# An antibody Fv against a cupin barrel protein

The target was Cupin 2 conserved barrel domain protein: MHPGKQAVELCYSLAHAIVPVGETSLVHSLRTSEVYYILSGQAQMHIDDFAEFVVAGDAIYIPPNAKQFITNCGDEPLVFICIVDPAWRQEDETIFPR

The starting Fv, numbered sequentially along each chain, was: VH: QVQLQESGPGLVKPSETLSLTCTVSGFSDIRYQWHWVRQAPGKGLEWLGVIRSSGSTSYNTPFTSRLTISVDTSKNQFSLKLSSVTAADTAVYYCARTASGATDHWGQGTLVTVSS VL: EIVLTQSPDFQSVTPKEKVTITCRASQSVSEFLHWYQQKPDQSPKLLIKHATTLESGIPSRFSGSGSGTDFTLTINSLEAEDAATYYCQQSFRRINTFGQGTKLEIK

Folding the sequences together gives this model.
């Protein structure tokens, strides 16, 4: 969990995420839209049936209800920010088994 | 259906810049990535680089100082520039599209000869 | 970065026989390994994506297996039209790489 981010409840929430080398994030979907912006590292970004290679400086749009997870395929920690619009709520999230 | 077509000069002089354009018909999903691959006569396939929908690029290590890949979304085109060419750069050049890393569409290829 | 080594480099084969081509990666590429067929003077054609998935329109005599570092392309009953050069390619990391190729000829 990335500490120190403040969500803006009126429009969006912002989070800072780290995925260790060789690790994969939680498989989930949101009823809202989400953007990842990659700060460092390289990864395979999974959105539904697509897997796209991404690097630092890439912005990834994840449409509502799409299954998502990201795998760190590099030799360094994967670091990115997440923007969820409207602001993240637990009831918008569905978690899937791996 | 997606079709890719390479265009550009077939002959380039040593030390000059090789410049190719790939025209993409049947406009595609932004989740695709756009590559250049070449094949010297009688040799195997050599990956040159990619441009992603974000505009980010990655180039094969030997080409990082000489290669530029760019996109013109208004024309549905992406381009290759390879500077300071030598005879070793003589090859058939393919533009290509990947979906989830798999190259599902290839241009027909264009031969570029580097000669004085 | 990631080197793909195919075996064999060349094979002379008889129609109807089973043909096996291997690709070994110098480090894991997970399942991001793809197979292509190239006939003389033609562009490569995708056969198998993500190690095991047959591309639409490709005959079922082609199949792929493996994950991580060791991958295999199989042609179950070779046909004369399958004479070609076959390449593996990984897309797991920033720099994609191709294997050196395997040329199949008909006896």
């Amino acid at each position: 969990m990335h500490p120190g981010k403040q969500a803006v409840e009126l429009c969006y929430s912002l989070a800072h995420a780290i995925v260790p080398v060789g690790e994969t994030s939680l498989v989930h979907s949101l009823r809202t839209s989400e953007v990842y912006y990659i700060l460092s590292g390289q990864a395979q970004m999974h959105i539904d049936d697509f897997a796209e290679f991404v690097v630092a400086g890439d912005a990834i749009y994840i449409p509502p209800n799409a299954k998502q997870f990201i795998t760190n395929c590099g030799d360094e920690p994967l670091v990115f920010i997440c923007i969820v619009d409207p602001a993240w709520r637990q009831e918008d999230e569905t978690i899937f088994p791996r | 259906q997606v079709q890719l077509q390479e265009s550009g000069p077939g002959l380039v002089k040593p030390s000059e810049t090789l410049s190719l354009t790939c025209t993409v018909s049947g406009f595609s999903d932004i989740r695709y990535q756009w590559h250049w691959v070449r094949q010297a006569p009688g040799k195997g396939l050599e990956w040159l680089g990619v441009i992603r929908s974000s505009g980010s690029t990655s180039y094969n290590t030997p080409f990082t100082s000489r290669l530029t890949i760019s996109v013109d979304t208004s024309k549905n085109q992406f381009s290759l520039k390879l500077s300071s060419v030598t005879a070793a750069d003589t090859a058939v050049y393919y533009c290509a599209r990947t979906a989830s890393g798999a190259t599902d569409h290839w241009g027909q290829g264009t031969l570029v000869t580097v000669s004085s | 970065e990631i080197v793909l080594t195919q075996s064999p480099d060349f094979q002379s084969v008889t129609p109807k026989e089973k043909v096996t081509i291997t690709c070994r990666a110098s480090q894991s590429v997970s399942e991001f390994l793809h197979w292509y067929q190239q006939k003389p003077d033609q562009s490569p054609k995708l056969l198998i994506k993500h190690a095991t998935t047959l591309e639409s329109g490709i005959p079922s005599r082609f199949s792929g297996s493996g994950s991580g570092t060791d991958f295999t392309l199989t042609i179950n009953s070779l046909e004369a039209e399958d004479a070609a050069t076959y390449y593996c390619q990984q897309s797991f990391r920033r720099i994609n790489t191709f294997g050196q190729g395997t040329k199949l000829e008909i006896k």

All structures and effects on binding described here were computed, not measured.

## The light-chain contacts and the F53 strand

The first mutant carried L:R93N (L: and H: mark the binder's light and heavy chains; target residues have no prefix). The CDR-L3 arginine had hydrogen-bonded to the backbone of C73 and formed a salt bridge with D75. Compared with the starting template, the mutation was predicted to reduce affinity sharply. No reliable pose emerged, but a short, neutral asparagine probably could not replace arginine beside this acidic loop.

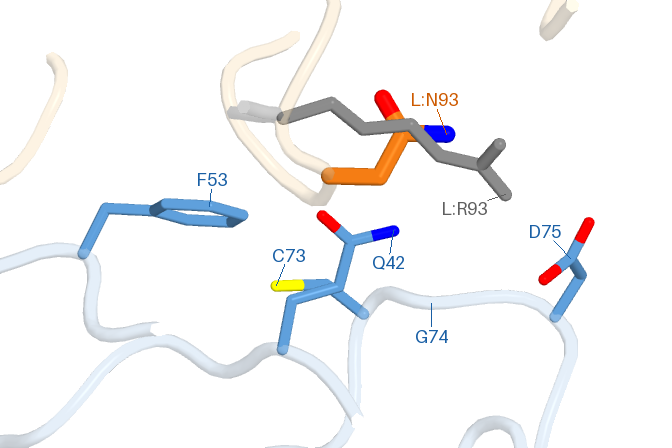
L:R93N near C73, G74 and D75, with the old side chain gray, the new one orange and target residues blue. Only one of the repeated predictions is pictured each time, with dashes for its possible hydrogen bonds; the description keeps to bonds found in a majority of the models.

H:R52L/L:F32Y changed a CDR-H2 arginine that lay against F53 and V55, and a CDR-L1 phenylalanine that rested on Q44, H46 and A51. This mutant was expected to fall short of the template in binding. Its placement was too uncertain to read contacts from, and neither mutation could be blamed individually.

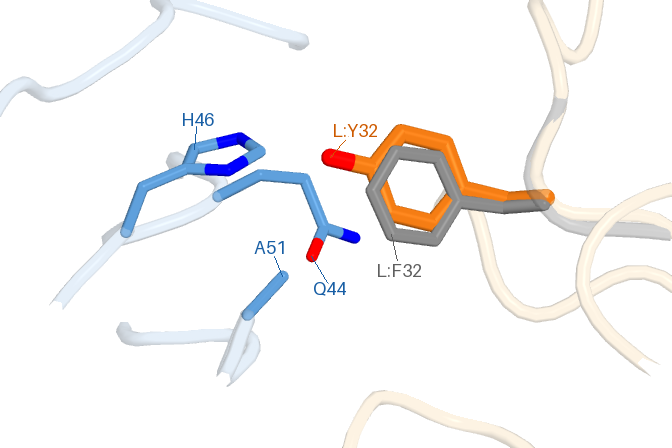
L:F32Y beside Q44, H46 and A51, with the mutant laid onto the template's pose.

In H:A99P/L:R94E, the original CDR-H3 alanine had no persistent contact, while the CDR-L3 arginine leaned on F53 and V55 and hydrogen-bonded through its backbone to Q42. With both mutations applied, binding was predicted to strengthen, and this became the template. H:P99 sat against F50 and made a main-chain hydrogen bond with the backbone of A51, while L:E94 kept only the F53 contact. H:Y32 also reached F50, and H:Q33 bonded to the A51 backbone and met E52. The H:S54 bond to D58 was lost, as were the H:S100 bond and L:F32 contact with A51. Proline plausibly held the loop in a shape suited to this strand, although the pair alone could not establish that.

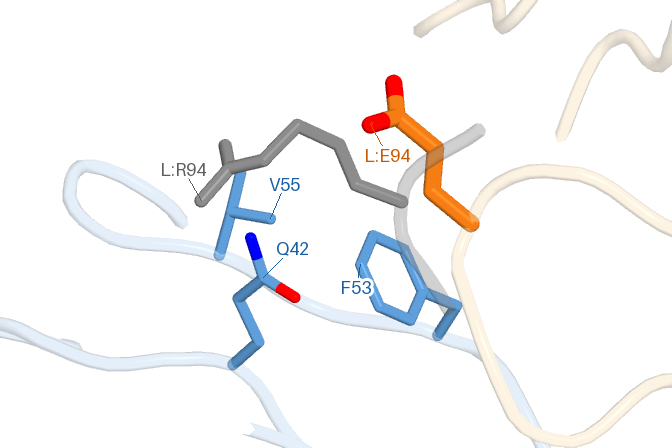
L:R94E with Q42, F53 and V55.

L:S91R replaced a CDR-L3 serine whose backbone hydrogen-bonded to Q44. Binding was expected to be greatly diminished, and the Fv found no dependable pose. Arginine could in principle make the same backbone bond, so its bulk or charge was the likelier problem.

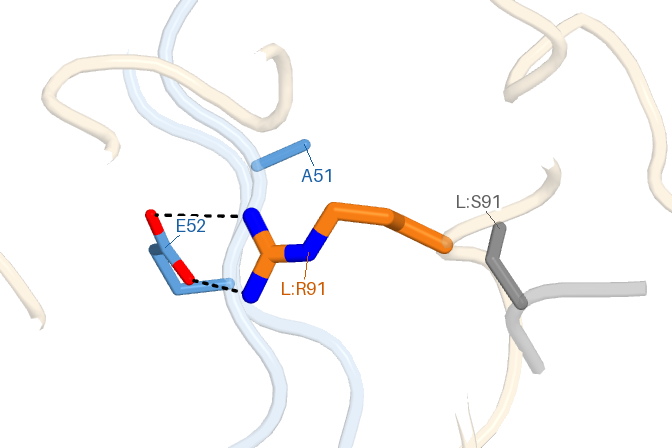
L:S91R near A51 and E52.

## CDR-H1 at F50 and CDR-L3 at Q44

H:R31Y put a ring in place of the CDR-H1 arginine that lay along F50. The mutant's modelled affinity was much lower than the template's. Yet the tyrosine touched I47, F50 and P63 and hydrogen-bonded to the backbone of Y61. These added contacts did not explain the loss, a reminder that touching more of the target need not help.

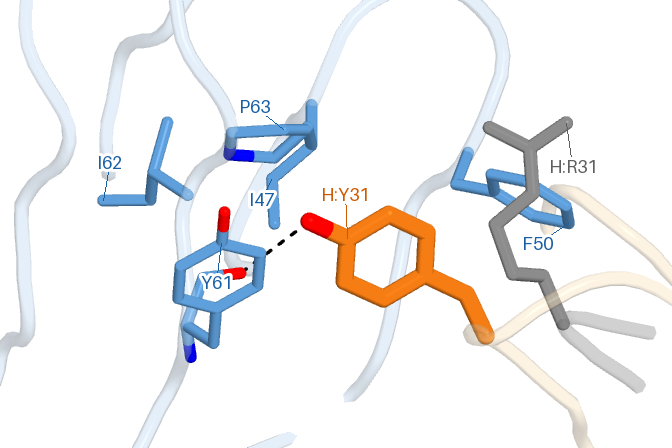
H:R31Y among I47, F50, Y61 and P63.

H:D29E/L:F92R altered a CDR-H1 aspartate that grazed F50, and a CDR-L3 phenylalanine that rested on C73 while its backbone bonded to Q44. There was reason to expect much weaker binding. With no trustworthy pose, the cause remained open, though exchanging an aromatic ring for a charge seemed more disruptive than lengthening a peripheral acid.

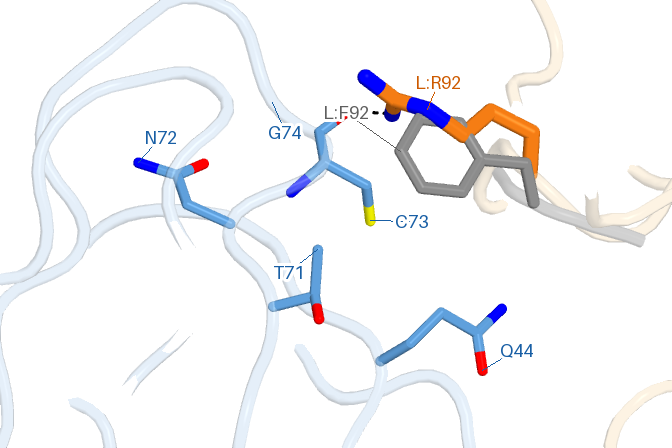
L:F92R with Q44, T71 and C73.

H:I30E/H:R31Y again replaced the arginine on F50, this time along with a neighbouring isoleucine that had no lasting contact. The pair was predicted to reduce affinity severely. H:E30 found no partner, and the tyrosine met only F50. Both mutants containing H:Y31 had now fared badly, suggesting that arginine's flexibility or charge suited this position better.

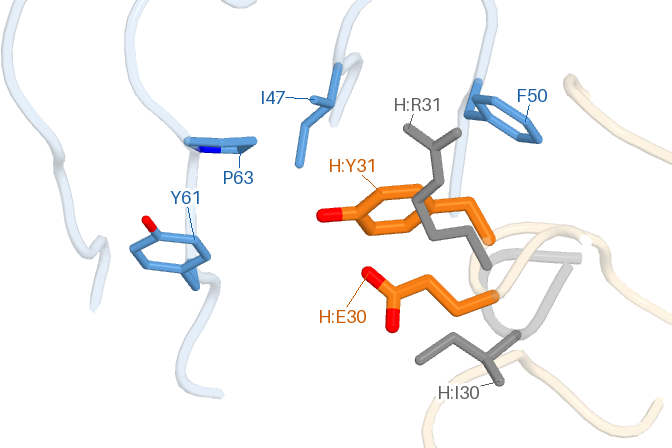
H:I30E/H:R31Y near I47, F50, Y61 and P63.

## CDR-H3 along F50 and A51

H:T98S removed a methyl group from a CDR-H3 residue that made no regular contact with the target. The mutant was expected to surpass the template in binding, and it was carried forward. The serine made no regular contact either, so the interface offered no explanation. An indirect effect on the loop's conformation was possible.

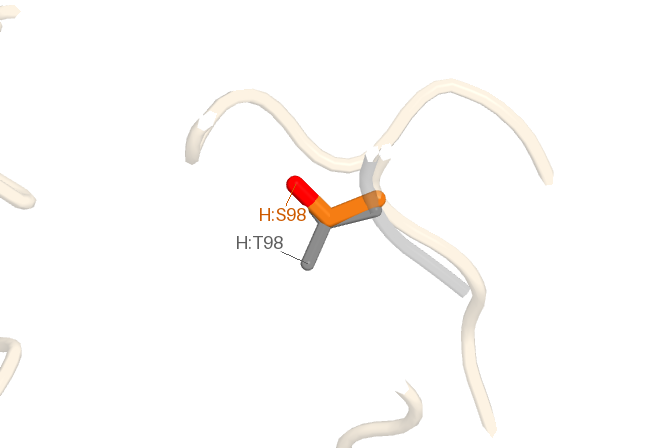
H:T98S, with no target residue close enough to be drawn.

H:S100T/L:S30K changed a CDR-H3 serine nestled against F50 and A51, and a CDR-L1 serine with no stable target partner. With these mutations applied, binding was predicted to weaken. The threonine retained F50 but lost A51, while the lysine reached T71 and hydrogen-bonded to the backbone of G22. The new light-chain contacts apparently did not make up for a poorer fit at CDR-H3.

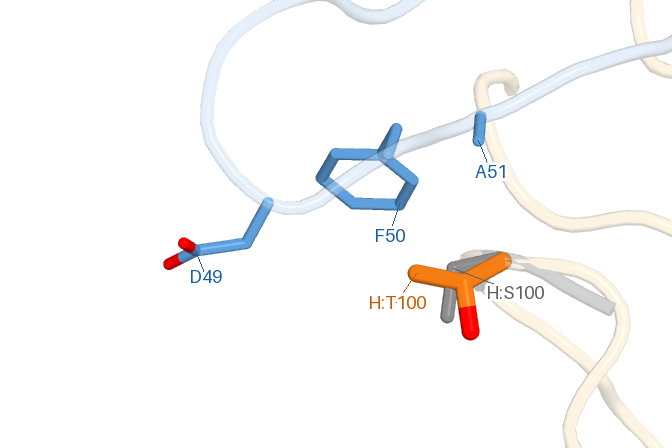
H:S100T from the double mutant, beside D49, F50 and A51.

H:S100T was then made alone, replacing the same serine on F50 and A51. Binding was expected to be greatly diminished relative to the template. Again the A51 contact disappeared, and this time so did the salt bridge between L:R93 and D75. Threonine's branch may have disturbed how the Fv sat on the strand. The milder loss in the preceding mutant suggested that L:S30K had partly compensated.

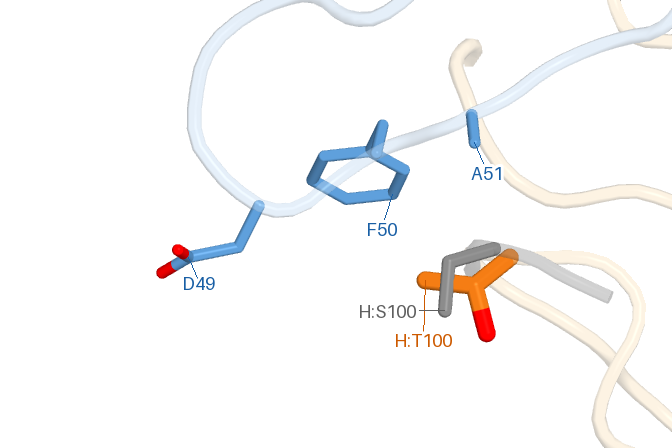
H:S100T alone, beside D49, F50 and A51.

H:S100T/L:R93K combined that mutation with replacement of the arginine that held the C73 backbone and D75. Computed affinity was far lower than the template's. The threonine again touched only F50, and the lysine kept the C73 bond but made no salt bridge. Positive charge alone thus seemed insufficient to hold D75 here, but H:S100T had already broken that bridge by itself, so the lysine's own cost was unclear.

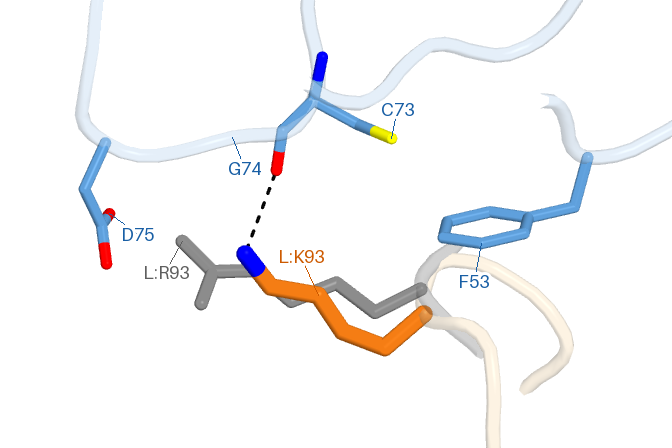
L:R93K with F53, C73, G74 and D75.

H:P99A restored the original alanine where proline had contacted F50 and paired with the A51 backbone. There was reason to expect that this made binding much weaker. The alanine lost both interactions and the pose shifted. H:Y32 left F50, H:R52 left E52, and H:Q33 moved its bond from the backbone of A51 to that of F53, while H:S54 and H:S56 bonded to D58. This resembled the starting arrangement. Because L:E94 was still present, the reversion isolated the proline and supported the idea that it set the Fv's position along the strand.

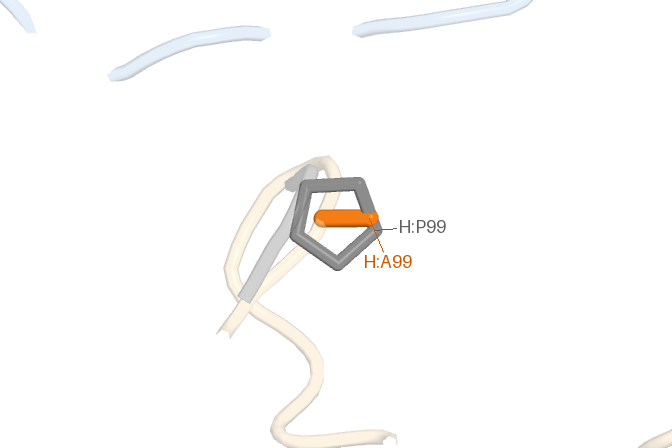
H:P99A, with the template laid onto the new pose and no target residue close enough to be drawn.

H:S100A removed the hydroxyl from the serine against F50 and A51. It was predicted to reduce affinity steeply. The alanine only brushed D49, F50 and A51, and H:Q33 lost E52, although L:F92 gained T71. Since both a larger and a smaller residue had fared poorly, the site probably needed serine's combination of compactness and a hydroxyl.

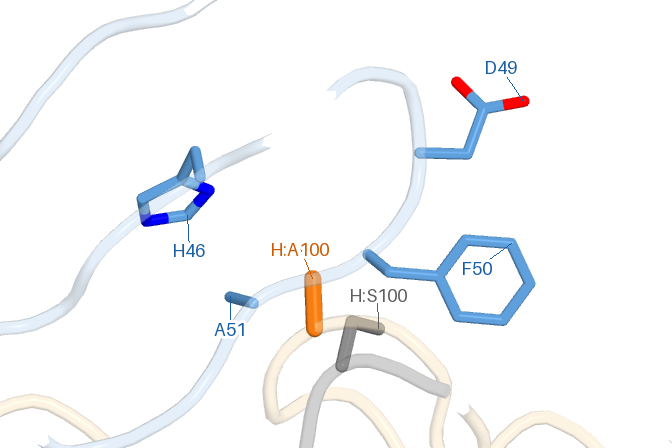
H:S100A with H46, D49, F50 and A51.

## The rim at CDR-L1 and CDR-H2

L:E31D shortened a CDR-L1 acid that had no sustained contact with the target. The mutant was expected to bind better than the template, and took its place. The aspartate also stayed out of the interface, but L:F92 now rested on T71. The shorter side chain may have let the neighbouring loops settle differently. Still, the same T71 contact had appeared with H:S100A, so it did not guarantee a gain.

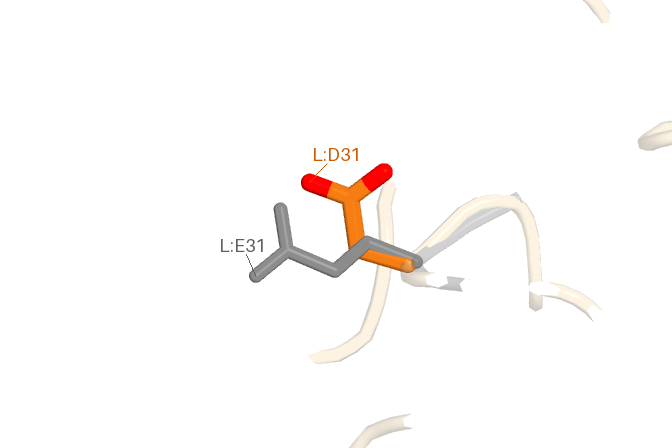
L:E31D, with no target residue close enough to be drawn.

H:S54N enlarged a CDR-H2 serine that just skimmed E52. Binding was predicted to persist essentially unchanged, and the template was retained. The asparagine made only glancing contact with E52 and D58, consistent with a peripheral site that tolerated either small polar residue.

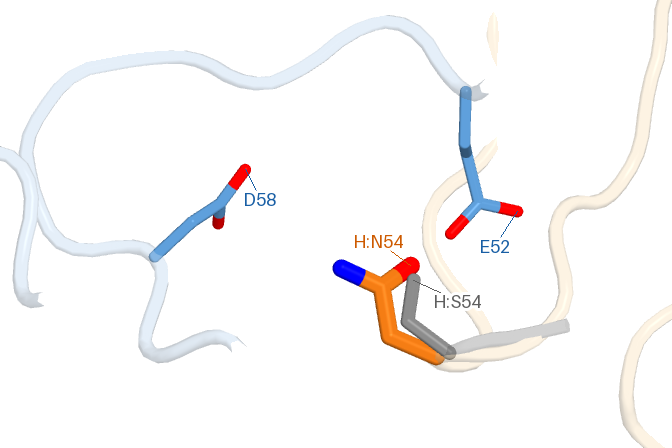
H:S54N near E52 and D58.

## The interface as a whole

The best design carried H:T98S/H:A99P/L:E31D/L:R94E. Its interface was modelled with confidence, and it was predicted to bind far better than the starting Fv.

Its sequence was: VH: QVQLQESGPGLVKPSETLSLTCTVSGFSDIRYQWHWVRQAPGKGLEWLGVIRSSGSTSYNTPFTSRLTISVDTSKNQFSLKLSSVTAADTAVYYCARSPSGATDHWGQGTLVTVSS VL: EIVLTQSPDFQSVTPKEKVTITCRASQSVSDFLHWYQQKPDQSPKLLIKHATTLESGIPSRFSGSGSGTDFTLTINSLEAEDAATYYCQQSFREINTFGQGTKLEIK

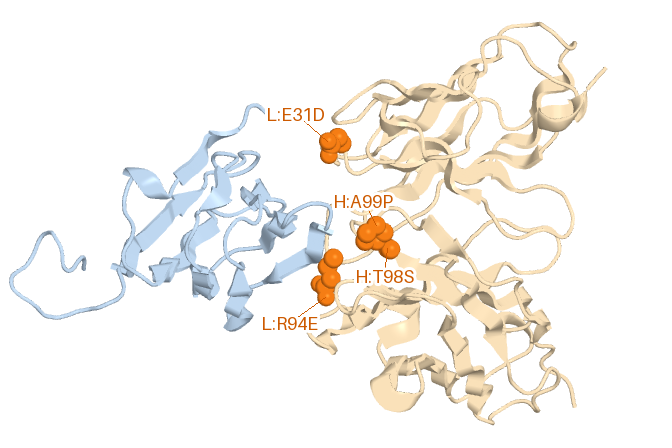
The whole final complex, with the target pale blue, the binder pale orange and the side chains that differ from the start as orange spheres.

The predictions favored a heavy chain fitted along the target strand from F50 to F53. The clearest preferences were proline at H:99, paired with the A51 backbone, and serine at H:100. H:R31 and H:Y32 joined these around F50, while H:Q33 bonded to A51, H:S53 bonded to E52, and H:R52 lay across E52 and F53.

In the light chain, the predictions favored a small residue at L:91 and probably an aromatic one at L:92, both offering their backbones to Q44, and arginine at L:93 for C73 and D75. L:F32 covered Q44, H46 and A51, and L:E94 met F53, though neither position was tested alone. Just outside the contacts, the slightly smaller H:S98 and L:D31 were preferred.

The changes to avoid, by the same predictions, were alanine at H:99, threonine or alanine at H:100, tyrosine at H:31, arginine at L:91 and asparagine at L:93. Extra contacts were a poor guide by themselves, and the modelled gains seemed to come mainly from how the loops were seated on the target.